The starting design is a 119-residue nanobody that sits against a DUF4259 domain-containing protein from Bacteroidota, using all three CDRs and part of its framework.

Target sequence: MGAWGNRNFENDGAIDWLNDFLAKPSENRLKEVFHFIVDQEEFIDSDESFEALAAAEIVAAQKGAKSEDFPKEIADNKFSKVIDWELLTQLAIKVVDKILHFPGHSELRELWLESDEYEQWVSVQQDLIERLRGKGD

Starting nanobody: QVQLVESGGGLVQAGGTLKLSCAASGSISDLVRMAWYRQAPGKQRELVASIRRNGGTYYADSVKGRFTISKDNAENTLYLRMNSLKPEDTAVYYCKAASFDGDWLGFYWGQGTQVTVSS

This is the structural model for those sequences.
Amino acid sequence: MGAWGNRNFENDGAIDWLNDFLAKPSENRLKEVFHFIVDQEEFIDSDESFEALAAAEIVAAQKGAKSEDFPKEIADNKFSKVIDWELLTQLAIKVVDKILHFPGHSELRELWLESDEYEQWVSVQQDLIERLRGKGD
Amino acid sequence: QVQLVESGGGLVQAGGTLKLSCAASGSISDLVRMAWYRQAPGKQRELVASIRRNGGTYYADSVKGRFTISKDNAENTLYLRMNSLKPEDTAVYYCKAASFDGDWLGFYWGQGTQVTVSS
């Protein structure tokens, strides 16, 4: 189990979560991974971060702002229109910001800080936030 | 490519002390973080304490002041000294490591060691 890059689908956690999500897509499954992050007061684990960042990329893609490395198998998928994509957008922005800036307690950020790839990883997440806000359109 | 083996668990009376060990071997030259997690029956696994390569530590509020995490870099062994043990500390304790191998960021777990605190 691990990551082979710093982009949000370049890890086993994101891919495993994505496959589970695609078997039964729902608003609640997206909310669940976002709330695991939002509700933490002490510590954010890498496993939950990988899942939440993948979910945030799906939200950005539904808004027409998919990443260049977004999985090609689902690049044109349209999920249900009854899903509250604006609510999910606001949650996703909150989640990505927290993973980046939660002081001293974001495992994934702390691990990338120990590598030569930290600034690239930050840039990936900043780009995701911009795409969620509509600035990457 | 990292193997982790925990030891030091057991049965102890409330108020007692235990010291857990986690011996790391394999591709350990770029270990960046080690941690202790625990899982009680029917509950989700939770972080107890962690230590970064630079020596920075973190403790869950439930163990702060009672538990001490440390690492012996010469022996590549992680420790958890547990003082003032309570029945709610009863769990399987797991060692976790994160390491880089080139571009690969790997996560590794030990098999766990049981800690039982009787009242």

Residues are numbered sequentially along each chain, not by an antibody scheme. CDR3 runs along the target's N-terminus, Met1 to Trp4. The binder's Arg33, Arg53 and Lys96 form salt bridges with an acidic surface around the target's Leu111, while its Leu47 and Tyr58 meet the target's Phe43. All structures and changes in binding are computed, not measured at the bench.

The first candidate, F100H, replaces a CDR3 phenylalanine resting on the target's Ser115. When it is applied, binding should weaken, so the starting design remains the reference, the best design so far. Histidine still touches Ser115, and the scattered shifts elsewhere do not clearly explain the loss.

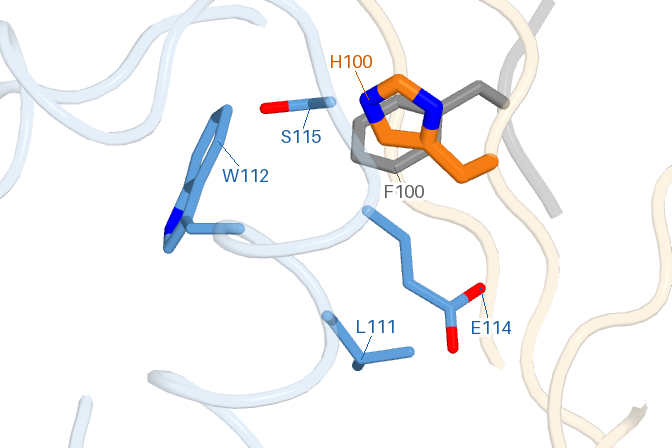
F100H near the target's Leu111 and Ser115, with the old side chain gray, the new one orange and target residues blue. In every panel, a dashed line is a polar contact in that particular model; the description keeps to bonds found in a majority of the models.

R33K alters a CDR1 arginine that lies against the target's Phe43 and Leu111 and forms a salt bridge with Glu107. Swap in lysine and the binder is predicted to end up far weaker, with no reliable placement on the target. Since the charge is conserved, arginine's reach or its flat guanidinium group probably matters.

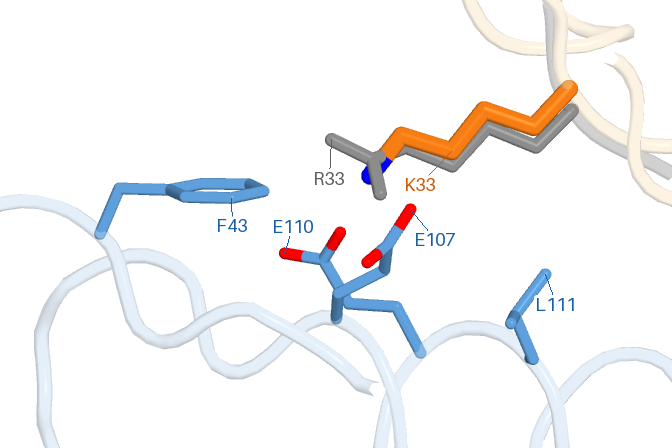
R33K among the target's Phe43, Glu107, Glu110 and Leu111.

W104Y changes the CDR3 tryptophan that covers the target's Met1 to Trp4. Introducing it increases predicted affinity, and this candidate becomes the reference. Tyr104 gives up Met1 but keeps the rest and hydrogen-bonds to the backbone of Gly2. The smaller ring, with its polar tip, seems to suit this stretch of chain.

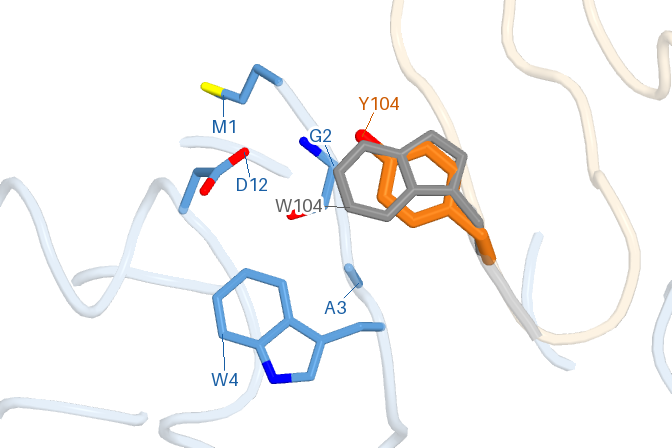
W104Y beside the target's Met1 to Trp4.

The next candidate combines R33Y, K96R, F100H and L105Y. The binder's Arg33 and Lys96 both pair with the target's Glu107, and Lys96 also with Asp45. Phe100 and Leu105 of CDR3 now both touch the target's Leu111 and Trp112. Set against the reference, the variant's modelled binding is far inferior, and no dependable pose emerges. Disturbed salt bridges are a plausible cause, but no substitution can be singled out.

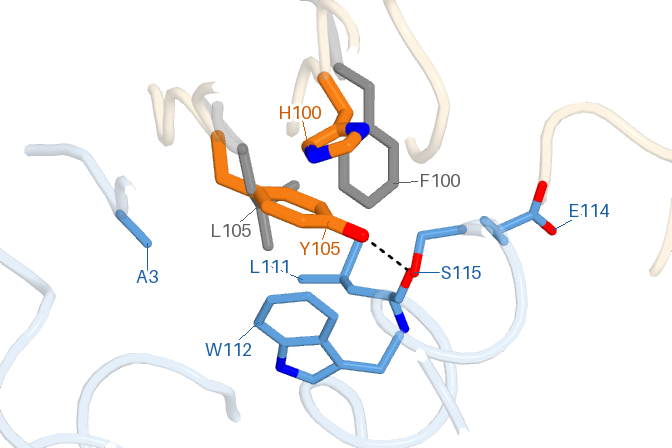
L105Y and F100H with the target's Ala3, Leu111, Trp112 and Ser115.

Y58T, K96Q, F100R and L105H revisit those CDR3 sites and also change Tyr58, which touches the target's Glu42, Phe43 and His105. Here the substitutions sharply lower predicted binding, leaving the pose uncertain. The binder's Arg33 is intact, so it apparently cannot offset the combined loss of a charged partner and several packing side chains.

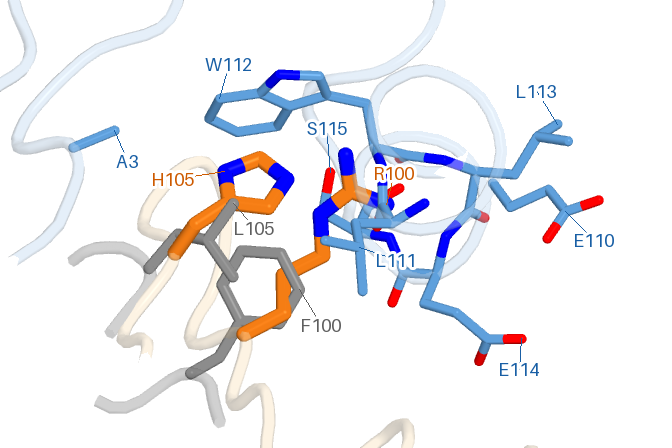
L105H and F100R, laid onto the earlier design's pose, near the target's Ala3 and Glu110 to Ser115.

Y104D puts aspartate in place of the ring lying along the target's Gly2, Ala3 and Trp4. When it is applied, contact with the target should weaken greatly, and the binder can no longer be placed with confidence. A short carboxylate offers little packing surface and may be repelled by this acidic target.

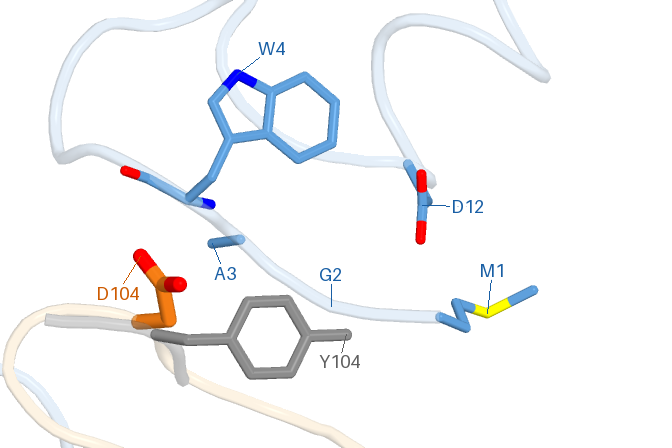
Y104D with the target's Met1 to Trp4 and Asp12.

R33N, R53Y, K96F and F100V together replace the salt-bridge partners of the target's Asp45, Glu107 and Glu114, along with the ring beside its Trp112. Swap these in and the binder is expected to be much weaker. No credible pose remains, plausibly because so much complementary charge is gone, although the individual effects cannot be separated.

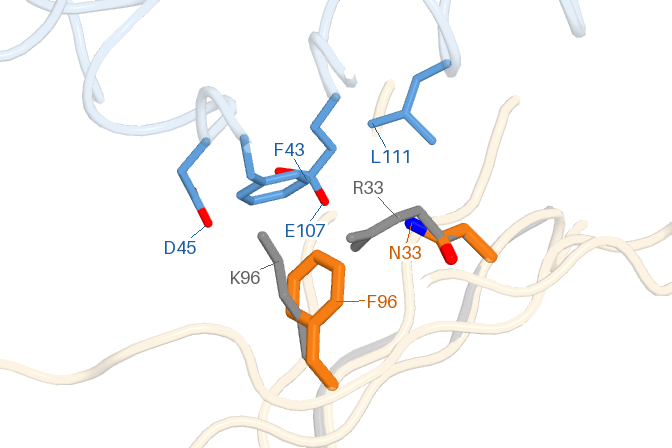
R33N and K96F, laid onto the earlier design's pose, near the target's Phe43, Asp45 and Glu107.

Y104I offers the target's Gly2 to Trp4 a branched aliphatic side chain instead of tyrosine. Introducing it greatly decreases predicted affinity. Ile104 reaches only Trp4, the hydrogen bond to Gly2 disappears, and the binder's Lys96 loses its bridge to the target's Asp45. Hydrophobicity alone seems insufficient without a flat ring to span this segment.

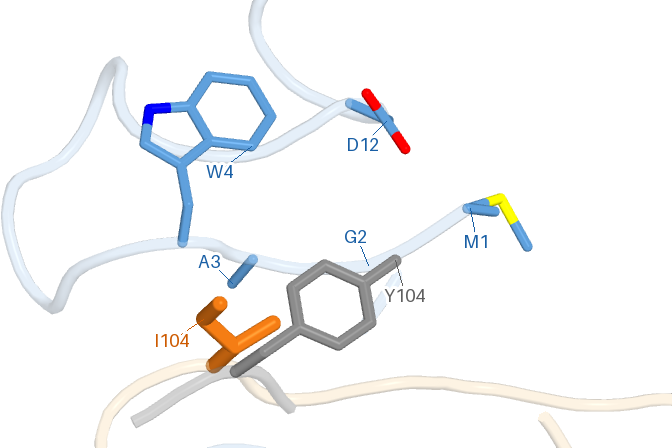
Y104I beside the target's Met1 to Trp4.

Y58L replaces the CDR2 tyrosine that hydrogen-bonds to the target's Glu42 and leans on Phe43 and His105. Set against the reference, its computed binding is superior, and Y58L joins W104Y in a new reference. Leu58 keeps Phe43 and His105 without the hydrogen bond, which suggests that nonpolar fit matters more at this site.

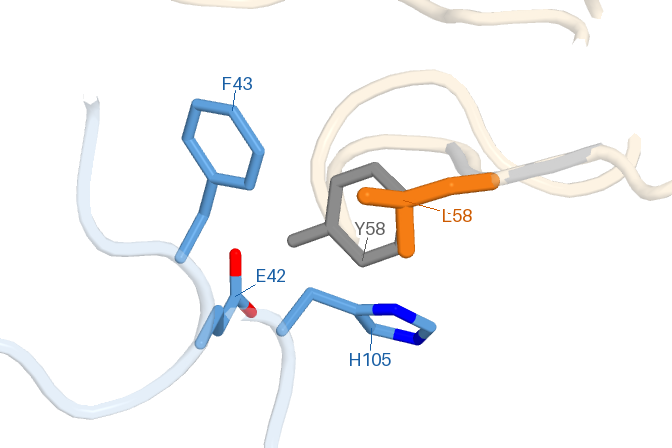
Y58L with the target's Glu42, Phe43 and His105.

F100A removes the ring touching the target's Leu111, Trp112, Glu114 and Ser115. Here the substitution keeps predicted binding about steady, and it is not retained. Ala100 touches only Glu114 and Ser115. The binder's Tyr104 loses its hydrogen bond, but its Gly102 and Asp103 gain backbone hydrogen bonds to the target's Ser115 and Gly5, respectively, which may compensate.

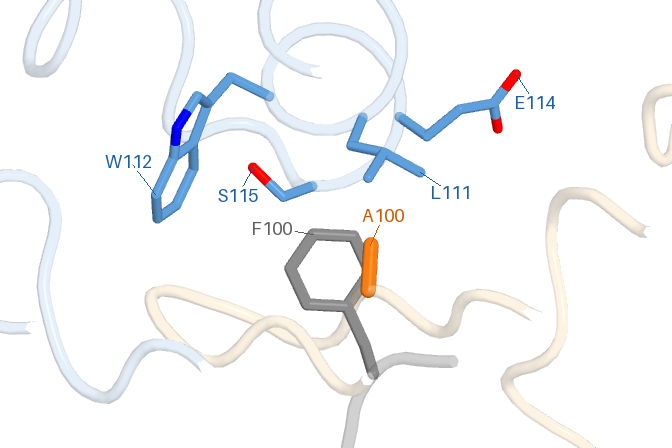
F100A with the target's Leu111, Trp112, Glu114 and Ser115.

V32A shortens a CDR1 valine that rests against the target's Glu114. When it is applied, binding should weaken. Ala32 only grazes the target's Leu111 and Glu114, and the neighbouring binder residue Arg33 loses contact with Leu111. Valine's bulk probably helps seat CDR1 on this helix.

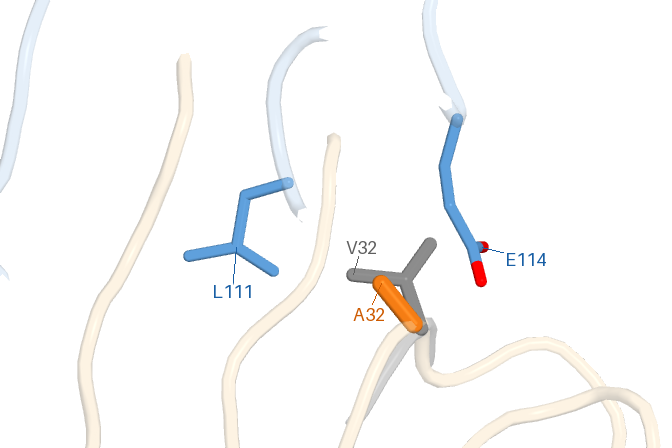
V32A beside the target's Leu111 and Glu114.

Another candidate carries R33T, R52K, L58Y and F100W. It replaces the arginine paired with the target's Glu107 and a CDR2 arginine that just brushes Glu110, restores tyrosine beside Phe43, and enlarges the ring beside Trp112. Swap these in and the binder is predicted to end up weaker. Lys52 gains a salt bridge to the target's Glu110 and Trp100 a hydrogen bond to the backbone of its Leu111. However, the binder's Thr33 scarcely reaches the target, and its Lys96 releases Asp45. Such losses may outweigh the gains.

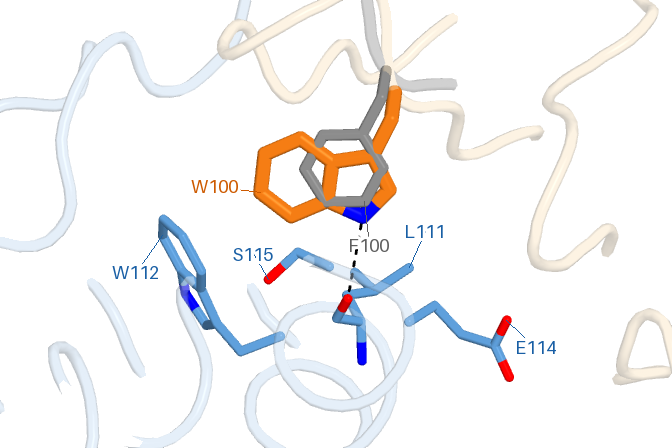
F100W with the target's Leu111, Trp112, Glu114 and Ser115.

D103G removes a CDR3 carboxylate lying near the similarly charged Glu117 of the target. Introducing it leaves predicted affinity essentially unchanged, so the reference stands. Gly103 makes only glancing contacts, and the binder's Leu58 slips off the target's His105. Relieving this repulsion seems to bring little by itself.

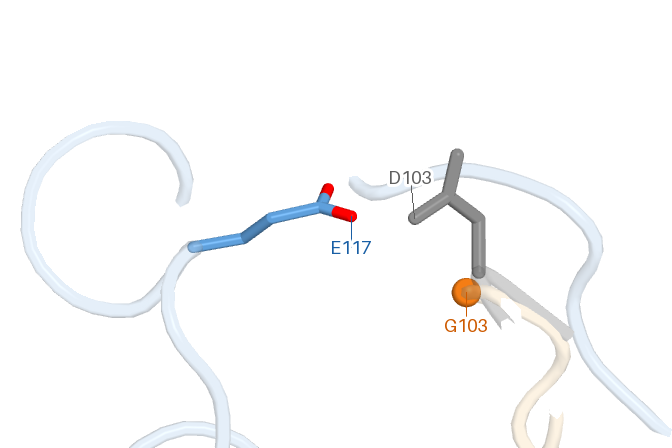
D103G near the target's Glu117.

L58P substitutes proline for the leucine against the target's Phe43 and His105. Compared with the reference, the variant's predicted binding is far inferior. Pro58 makes no consistent contact, and the binder's Tyr104 loses its hydrogen bond. Besides giving up the packing, proline may distort the strand, since it restricts the backbone and lacks an amide hydrogen.

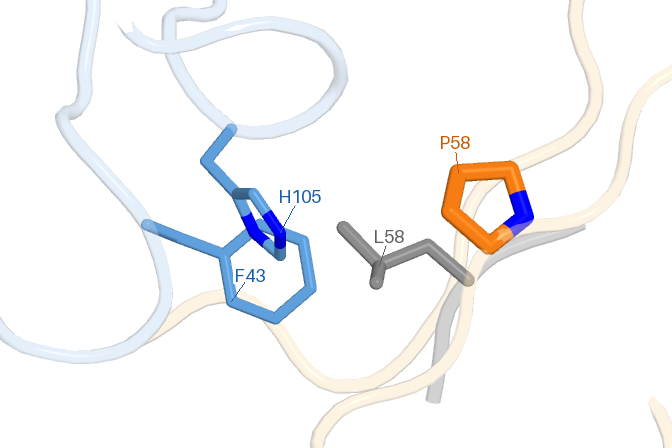
L58P beside the target's Phe43 and His105.

Y104K exchanges the ring along the target's Gly2 to Trp4 for a flexible, positively charged chain. Here the substitution lowers modelled binding. Lys104 merely skims Ala3 and Trp4, while the binder's Arg33 and Lys96 lose the target's Phe43 and Asp45, respectively. Like aspartate and isoleucine, lysine appears to be a poor stand-in for an aromatic face.

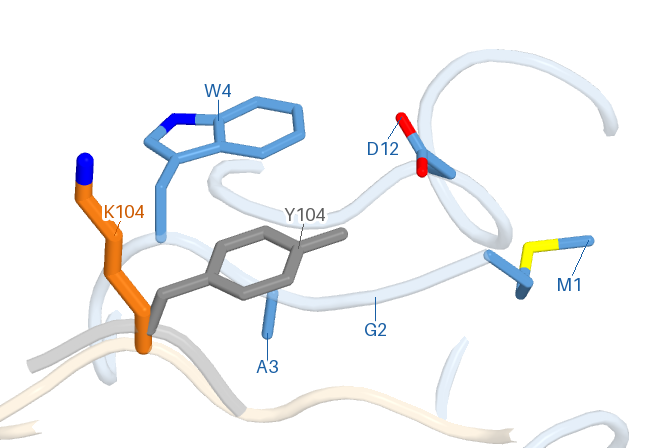
Y104K with the target's Met1 to Trp4 and Asp12.

L58T, K96Y, D103K and L105R change, in order, the binder residues facing the target's Phe43, its Asp45 and Glu107, its Glu117, and its Leu111 and Trp112. When they are applied, binding should weaken drastically, and no trustworthy pose is found. Removing salt bridges while putting arginine against a nonpolar patch could explain this, though neither change is isolated.

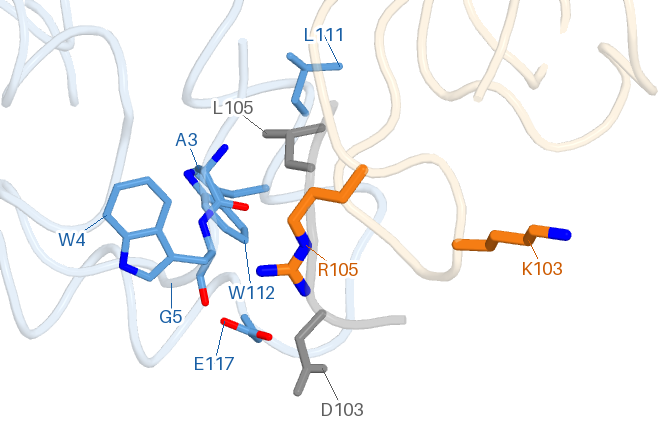
L105R and D103K, laid onto the earlier design's pose, near the target's Ala3, Leu111, Trp112 and Glu117.

R52W, N54G, F100A and D103G alter CDR2 and CDR3 together. In the reference, Arg52 hardly reaches the target's Glu110, Asn54 has no stable contact, Phe100 lies by the target's Leu111 and Trp112, and Asp103 faces its Glu117. Swap in all four and the binder is predicted to be stronger, making this the new reference. Trp52 lies across the target's Glu110, Leu111 and Glu114, and the backbone of Gly103 hydrogen-bonds to the target's Gly5 and Glu117. The binder's Gly54 and Ala100 make little or no contact, its Lys96 loses Asp45, and its Tyr104 loses the bond to Gly2. Because F100A and D103G are each about neutral alone, the tryptophan is a tempting explanation, but the substitutions may act jointly.

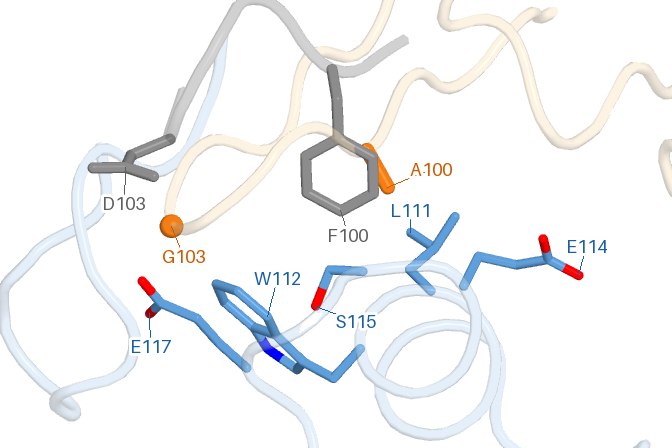
D103G and F100A with the target's Leu111, Glu114, Ser115 and Glu117.

This last candidate is the best overall. It carries R52W, N54G, Y58L, F100A, D103G and W104Y, and it is predicted to bind far better than the starting design, through a confidently modelled interface.

Final nanobody: QVQLVESGGGLVQAGGTLKLSCAASGSISDLVRMAWYRQAPGKQRELVASIWRGGGTLYADSVKGRFTISKDNAENTLYLRMNSLKPEDTAVYYCKAASADGGYLGFYWGQGTQVTVSS

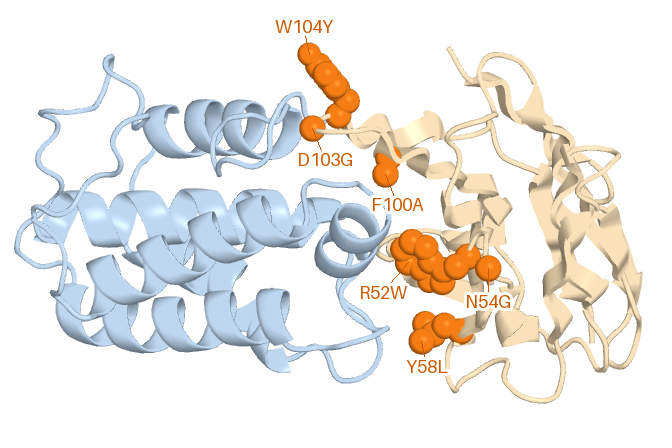
The final complex, with the target pale blue, the binder pale orange and the side chains that differ from the start as orange spheres.

Against this target, the predictions favor a binder that meets the acidic helix with positive charge and covers the nonpolar surface around it. Arg33 and Lys96 pair with the target's Glu107, and Arg53 with its Glu114. Of these, only Arg33 is tested alone, and even lysine cannot replace it. Binder position 104 favors an aromatic ring by the target's Trp4, with tyrosine ahead of tryptophan. Position 58 favors leucine against the target's Phe43, and position 32 valine over alanine against its Glu114. The binder's Leu105 and Phe107 hold the target's N-terminus through backbone hydrogen bonds while their hydrophobic side chains cover its Leu111. Tryptophan at binder position 52 and small residues at 54, 100 and 103 are favored as a set. The predictions argue against proline at 58, histidine at 100, charged or aliphatic residues at 104, and combinations that replace the binder's Arg33, Lys96 or Leu105.